A binder for the N-terminal domain of the bacterial phosphoserine phosphatase RsbU has to cover a long helical surface where aliphatic and aromatic side chains lie among lysines, arginine and acids. The chemical problem is to shield the nonpolar parts from water without stranding the charges. The structures and binding outcomes here come from a prediction model, and none is measured in an assay.

Target sequence: MEKTGLCYEYVDLLRDYLESPEELDLYNASLLGKEFIRKGIGPEDIIEMHYKSIRKIFEEICPADEKDAFLKSFRILLEVMMAYGMAYKHYLDSVVPGSGR

Starting design, a 92-residue helical minibinder: KKLEEEIEEVFEEMEELFEEAEDDEDVKVVLAAVKQLRKLWRKVEEEAEELEDDDDEEVEEAKRFFRHWNKVLPKLLKLFIKLYKKFLKKKK

Backbone model:
């Protein structure tokens, strides 16, 4: 299922960001959020996916500073939620008579 | 309206919590993102209110997605606050 493939991408993104935080990872989180929306994946599914991913990753990496790792992982989740919000706003703008109408 | 008030309260609690540790670079980054999300949420909420009476099919679909986002947002923030406070107690 397409949702399963996106789940693997999310886990990989989280792992990459926790190991080497880069601005590109945040951009990729935004793009992934847009893909979730296109696939009809709701924010509740994202939260569940995030929690399961973090639990698995923490067991694999065993971060020296768990608070720091948790904050970084939350930053990625916030970026995905931002993408949802921006997508909803953009969709609302497109279905409403805007300035060009 | 009750859900909107809940979301505002949770954002306020989260911002106050992070502002106490603002000198931590990771906290600063997360706090900035939380503030951006709050601003975005307010803009989307305002637009959704302007469309409250519009029954066009595409508008209704957009409103359904926004209502879903609004239900999830406080759950996400509350869970994070609960887990983050756990790390604060551990810190000493």
């Amino acid at each position: 299922m397409e949702k399963t493939g996106l789940c693997y991408e999310y886990v990989d993104l989280l792992r990459d960001y926790l190991e080497s935080p880069e601005e590109l990872d945040l951009y990729n989180a935004s793009l992934l959020g847009k893909e979730f929306i296109r696939k009809g994946i709701g924010p509740e599914d994202i939260i569940e996916m995030h929690y399961k991913s973090i639990r698995k990753i923490f067991e694999e990496i065993c971060p020296a500073d768990e608070k720091d790792a948790f904050l970084k992982s939350f930053r990625i989740l916030l970026e995905v939620m931002m993408a949802y919000g921006m997508a909803y706003k953009h969709y609302l703008d497109s279905v409403v008579p805007g300035s060009g109408r | 309206k009750k859900l909107e008030e809940e979301i505002e309260e949770v954002f306020e609690e989260m911002e106050e919590l992070f502002e106490e540790a603002e000198d931590d670079e990771d906290v600063k980054v997360v706090l900035a993102a939380v503030k951006q999300l709050r601003k975005l949420w307010r803009k989307v909420e305002e637009e959704a209110e302007e469309l409250e009476d519009d029954d066009d099919e595409e508008v209704e679909e957009a409103k359904r997605f926004f209502r879903h986002w609004n239900k999830v947002l406080p759950k996400l923030l509350k869970l994070f606050i609960k887990l983050y406070k756990k790390f604060l107690k551990k810190k000493k």

Each round makes several swaps in the best binder so far, called the parent. Because the swaps come together, explanations for individual positions are inferences.

## Round 1

K43P/A62R/L83D replaces residues that touch target K89, Y91/L92 and Y51/F70, respectively. The modelled interaction gets weaker. R62 adds target Y88, but P43 loses its contact and D83 keeps only F70. A proline within a helix and a carboxylate beside an aromatic ring are both plausible costs.

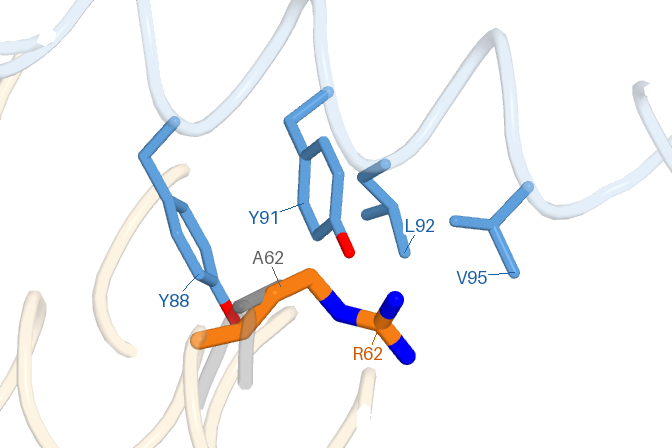
A62R near target Y88, Y91, L92 and V95, with the old side chain gray, the new one orange and target residues blue. Throughout, dashed lines are the polar contacts of just the one model drawn; only those that persist from model to model count as bonds in the text.

## Round 2

L40V/L51E/L83F changes three leucines, which cover target M82/G85/M86, L92/V96 and Y51/F70. A large predicted loss follows. The model cannot place the binder reliably, so new contacts are unknown, though E51 would bring charge to a nonpolar patch.

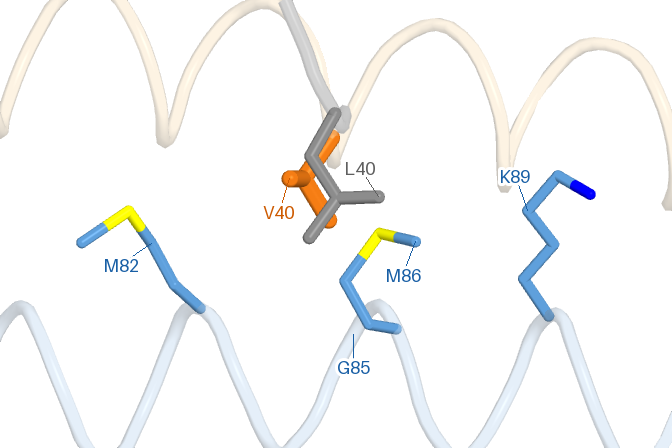
L40V with target M82, G85, M86 and K89.

## Round 3

In A62V/K75R/K90M, the old A62 meets target Y91 and L92, K75 has no stable partner, and K90 pairs with target E66. The set is predicted to diminish binding. V62 gains no partners, R75 stays unengaged and M90 only grazes E66. The lost salt bridge may account for the decline.

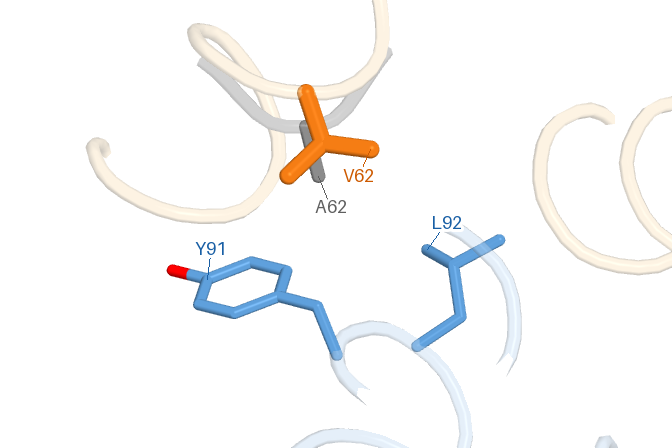
A62V with target Y91 and L92.

## Round 4

A33E/E58I/L76V alters contacts with target R75/L78, V95 and the I47/F74/L77/M81 cluster, respectively. The modelled interaction gets much weaker. I58 keeps V95, while E33 forms a salt bridge with R75 but loses L78 and sits near target E79. V76 reaches only I47, probably leaving the cluster underfilled.

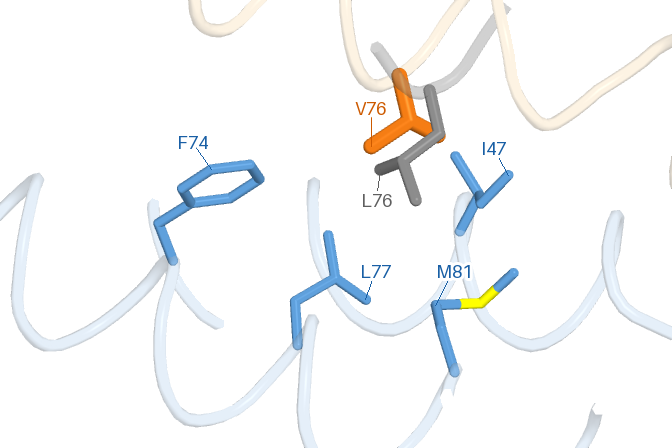
L76V with target I47, F74, L77 and M81.

## Round 5

D26E/L37P/F80Y starts from D26 beside target D68, L71 and K72, L37 against M81/M82, and F80 against F70/F74. Predicted binding falls sharply, and no dependable complex emerges. Proline is a likely culprit, since it would disrupt the binder's second helix.

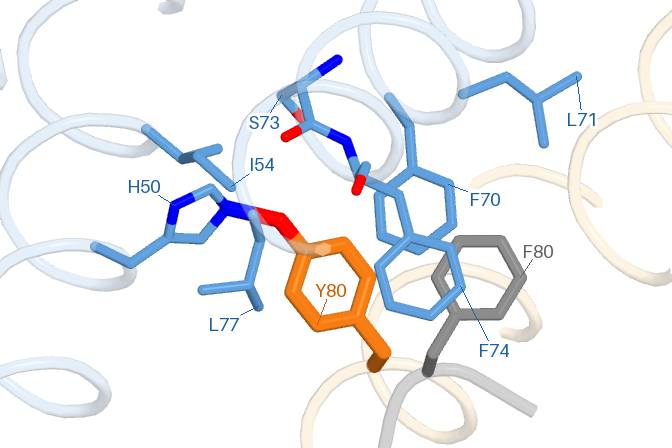
F80Y with target H50, F70, F74 and L77.

## Round 6

In V30S/F65W/F66S, the original V30 touches target L71/F74, F65 lies against Y88/Y91, and F66 brushes Y88. The result is a predicted loss. S30 hydrogen-bonds to the L71 backbone and S66 to Y88, while W65 keeps both tyrosines but loses a backbone hydrogen bond. The new polar bonds may not repay the nonpolar contact given up by V30.

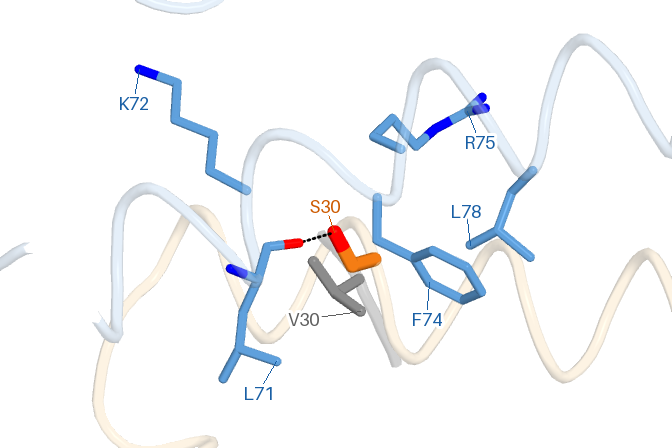
V30S with target L71, F74 and R75.

## Round 7

L40N/W69Y/F80Y replaces side chains resting on target M82/G85/M86, G85/Y88 and F70/F74. These swaps are predicted to diminish binding. Y69 hydrogen-bonds to the target's M81 backbone and Y80 to H50 and S73, but N40 scarcely reaches M82. Reduced cover there, with a lost salt bridge from binder D26 to target K72, may outweigh the additions.

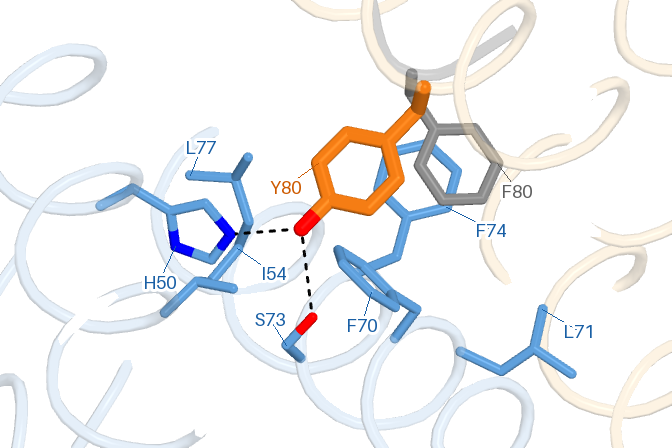
F80Y with target H50, F70, S73, F74 and L77.

## Round 8

Q36R/E58Y/E61K changes the binder's contacts with target M82, V95 and Y91, in that order. The modelled interaction becomes far weaker, and the binder's position is uncertain. All three swaps make the binder more positive, but no contacts are available to test that explanation.

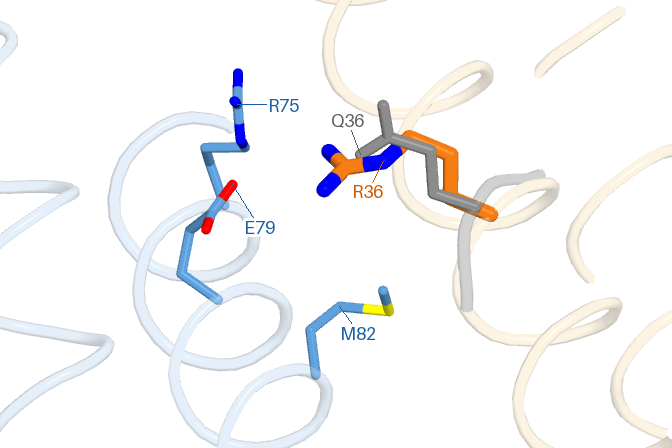
Q36R with target R75, E79 and M82.

## Round 9

L40W/F65L/L76V revisits residues that meet target M82/G85/M86, Y88/Y91 and I47/F74/L77/M81. The predicted loss is large. W40 loses M82, L65 loses Y91, and V76 again retains only I47. Both rounds containing valine at 76 fare badly, suggesting that it is too short.

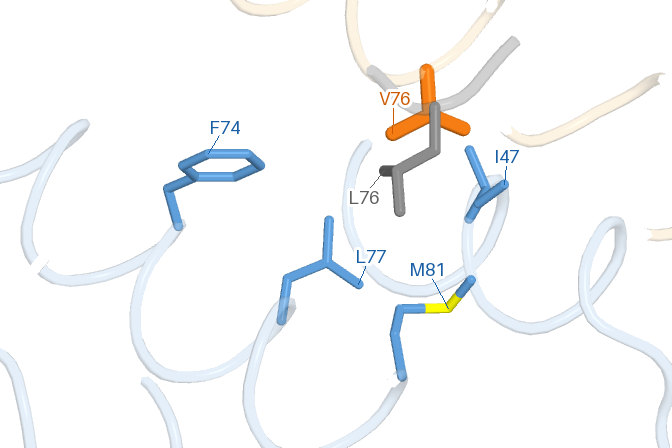
L76V with target I47, F74, L77 and M81.

## Round 10

In E47F/V59M/F65A, the outgoing E47 touches target L92 near D93, V59 touches V95, and F65 meets Y88/Y91. The set is predicted to diminish binding severely. The model finds no trustworthy arrangement, although alanine at 65 could hardly cover both tyrosines.

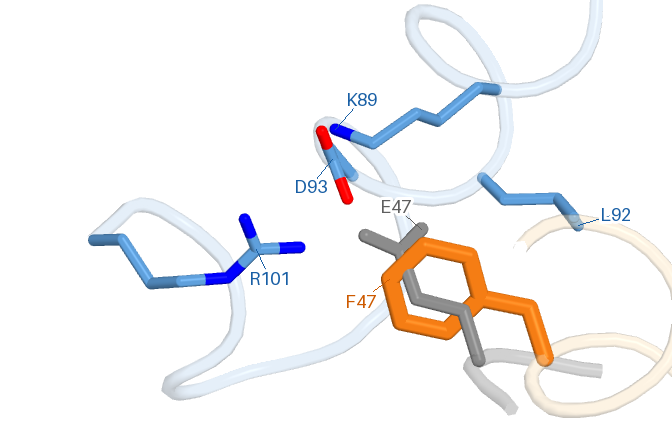
E47F with target K89, L92 and D93.

## Round 11

K43Y/F80G/F87N replaces residues lying against target K89, F70/F74 and E66/K67/F70. Modelled binding weakens. Y43 keeps K89, but G80 hardly reaches the phenylalanines and N87 retains only K67. Removing both rings probably uncovers nonpolar surface, and glycine may loosen the helix.

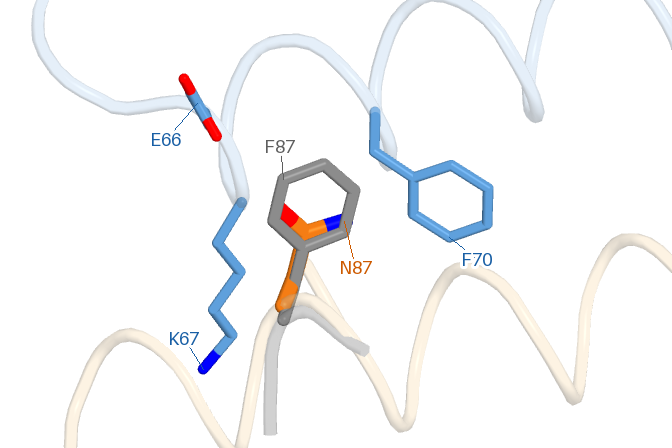
F87N with target E66, K67 and F70.

## Round 12

In D24E/E61D/K75S, the original D24 pairs with target K67, E61 touches Y91, and K75 has no lasting contact. The outcome is a large predicted loss. E24 keeps the salt bridge, D61 slips back from Y91 and S75 stays unengaged. These modest changes do not explain the size of the drop.

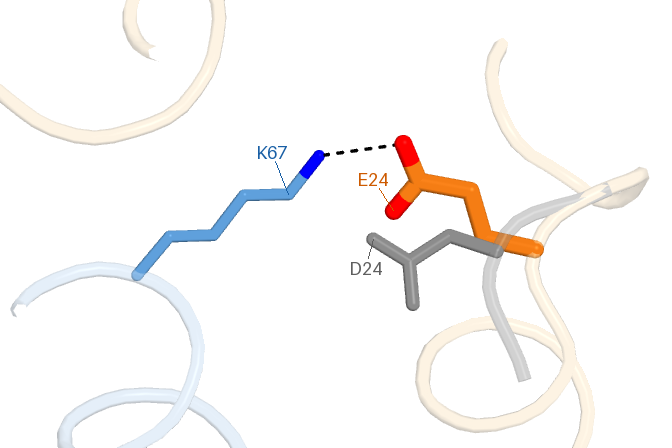
D24E with target K67.

## Round 13

K43E/A62W/L83V changes residues that contact target K89, Y91/L92 and Y51/F70. The modelled interaction gets much stronger, and this design becomes the parent. W62 lies against target A87, Y88 and Y91, while binder V44 and A48 also gain Y88. E43 only skims K89, and V83 keeps just F70. The broad indole may fit between the tyrosines better than arginine or valine, though its contribution is not isolated.

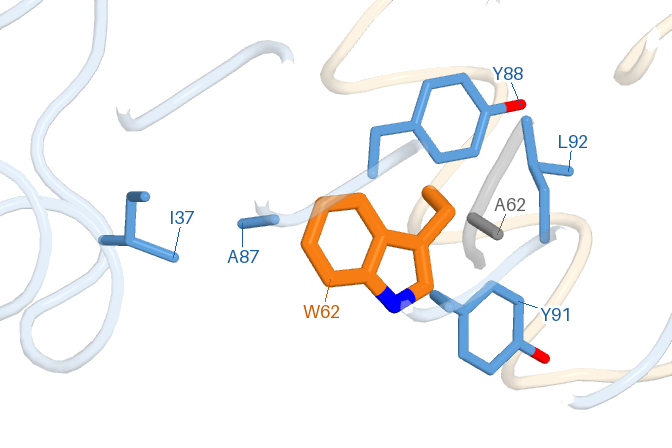
A62W with target A87, Y88, Y91 and L92.

## Round 14

In the new parent, L37N/F66M/L77I alters contacts with target M81/M82, Y88 and, marginally, F74. Predicted binding drops steeply. M66 makes a backbone hydrogen bond with Y88, I77 has no stable partner, and N37 loses M81. An amide is probably a poor substitute for leucine beside two methionines.

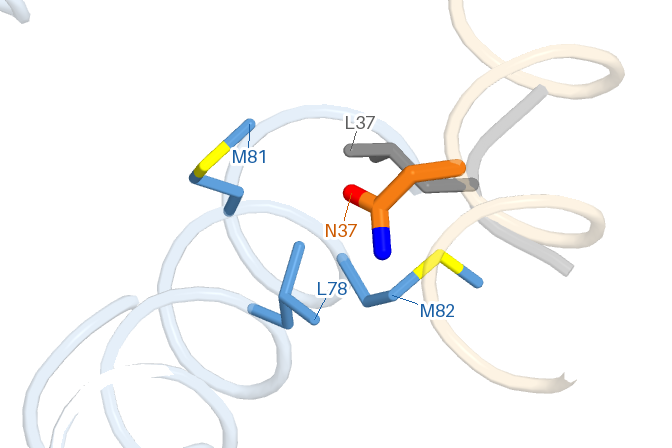
L37N with target L78, M81 and M82.

## Round 15

V59L/F66V/W69Y replaces residues now touching target Y91, Y88 and P43/I46/M81/Y84. The modelled interaction gets weaker. L59 shifts to target V96 and V66 disengages. Y69 hydrogen-bonds to the M81 backbone and gains Y88, but loses P43 and I46. Its smaller ring may span this region less well.

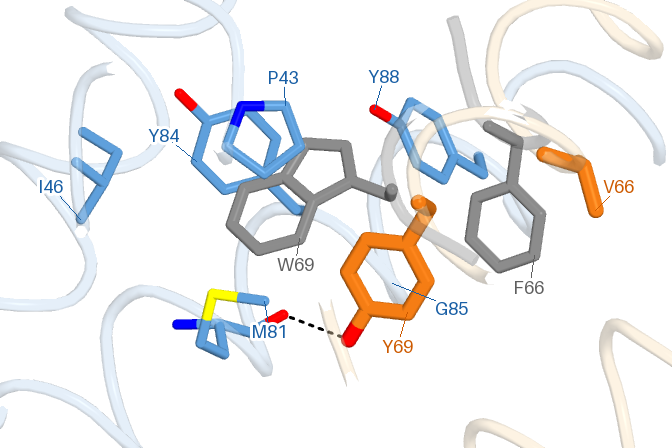
W69Y and F66V with target P43, I46, M81, Y84 and Y88.

## Round 16

In E47M/V59A/F87Y, the outgoing E47 pairs with target K89, hydrogen-bonds to the D93 backbone and touches L92/V96. V59 meets target Y91, and F87 meets E66/K67/F70. A large predicted loss results. M47 loses both polar bonds, A59 makes a backbone hydrogen bond with Y91, and Y87 keeps the same partners. The missing bonds may contribute, as may the lost contacts of binder A48 and L51 with target L92 and V96.

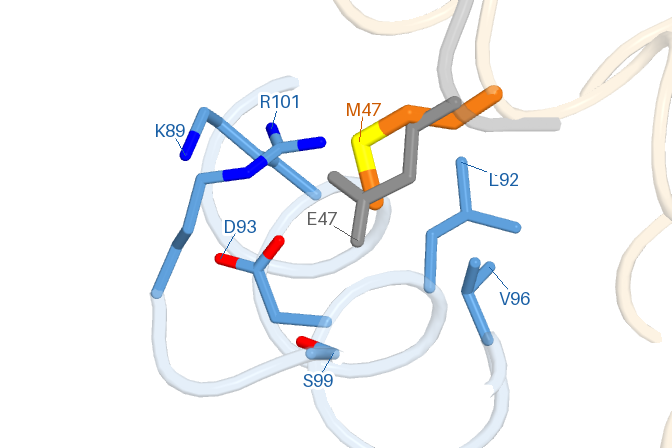
E47M with target K89, L92, D93 and V96.

## Round 17

V34K/A48L/F80L changes side chains set against target L78, Y88/L92 and F70/F74. It is predicted to diminish binding greatly, leaving the docking unresolved. Charge beside L78, crowding at 48 and a lost ring at 80 are all possible causes.

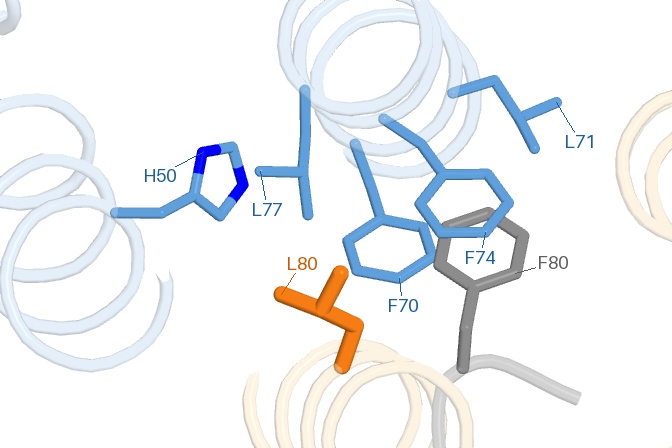
F80L with target F70, L71, F74 and L77.

## Round 18

V72A/L76M/F87L replaces residues that meet target P43/E44, I47/L77/M81 and E66/K67/F70. The set is predicted to boost binding and becomes the parent. A72 and L87 keep their partners, M76 adds target F74 and L78, and binder W69 gains a hydrogen bond to the target's M81 backbone. Long, flexible methionine plausibly fills the cluster that valine could not.

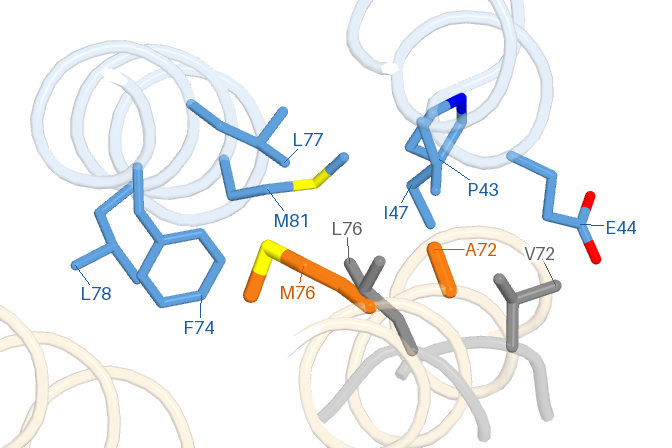
L76M and V72A with target P43, E44, I47, F74, L77, L78 and M81.

## Round 19

In L40N/V44Y/E47M, the old L40 covers target M82/G85/M86/K89, V44 touches Y88/K89, and E47 bonds to K89 and the D93 backbone. Predicted binding is essentially unchanged, so the parent stays. N40 mostly withdraws and M47 loses the polar bonds, while Y44 lies against target G85 and M86 and hydrogen-bonds to their backbone. This may offset the losses, so neither L40 nor E47 appears indispensable.

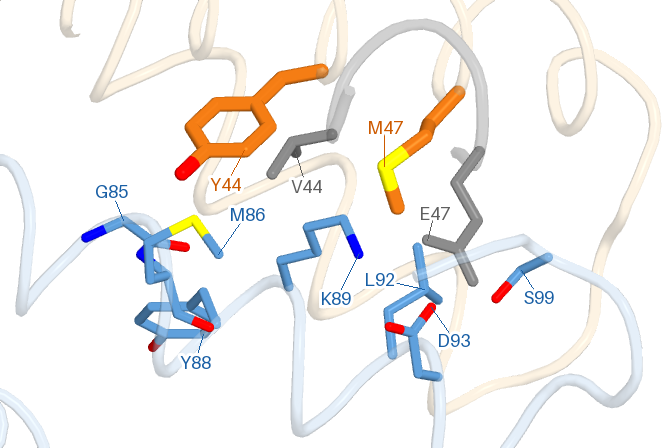
E47M and V44Y with target G85, M86, Y88, K89, L92 and D93.

## The final design

The best design comes from round 18 and carries K43E/A62W/V72A/L76M/L83V/F87L. Its predicted binding is far stronger than that of the start, and its interface is modelled with confidence.

Final sequence: KKLEEEIEEVFEEMEELFEEAEDDEDVKVVLAAVKQLRKLWREVEEEAEELEDDDDEEVEEWKRFFRHWNKALPKMLKLFIKVYKKLLKKKK

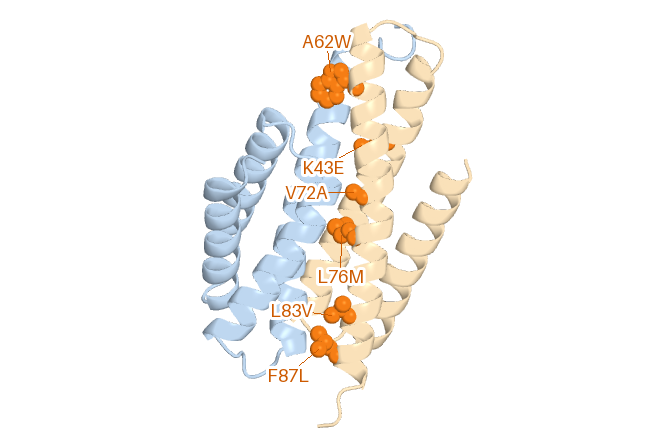
The final complex, with the target pale blue, the binder pale orange and side chains that differ from the start as orange spheres.

## What this target wants

The predictions favor continuous nonpolar cover from the binder's second and third helices. At the center, they favor a long hydrophobic side chain such as M76 in the target's I47/F74/L77/L78/M81 cluster, flanked by L37 on the target's methionines and V30, A33 and V34 along its L71 to L78 stretch.

Toward one end, aromatic binder residues W62, F65 and W69 suit the region around target Y84, Y88 and Y91. Toward the other, F80 covers target F70 and F74, while aliphatic V83 and L87 suffice beside F70. Binder L40 and E47 serve the target's M82 to D93 stretch, although a design with Y44 does about as well without them.

The predictions disfavor sets that put proline or glycine in the interface helices, shorten position 76, or place polar groups at nonpolar sites such as 30, 34, 37 and 83. Added hydrogen bonds and salt bridges often fail to compensate when nonpolar cover is lost. These preferences all rest on combined swaps, so each remains a hypothesis about the individual position.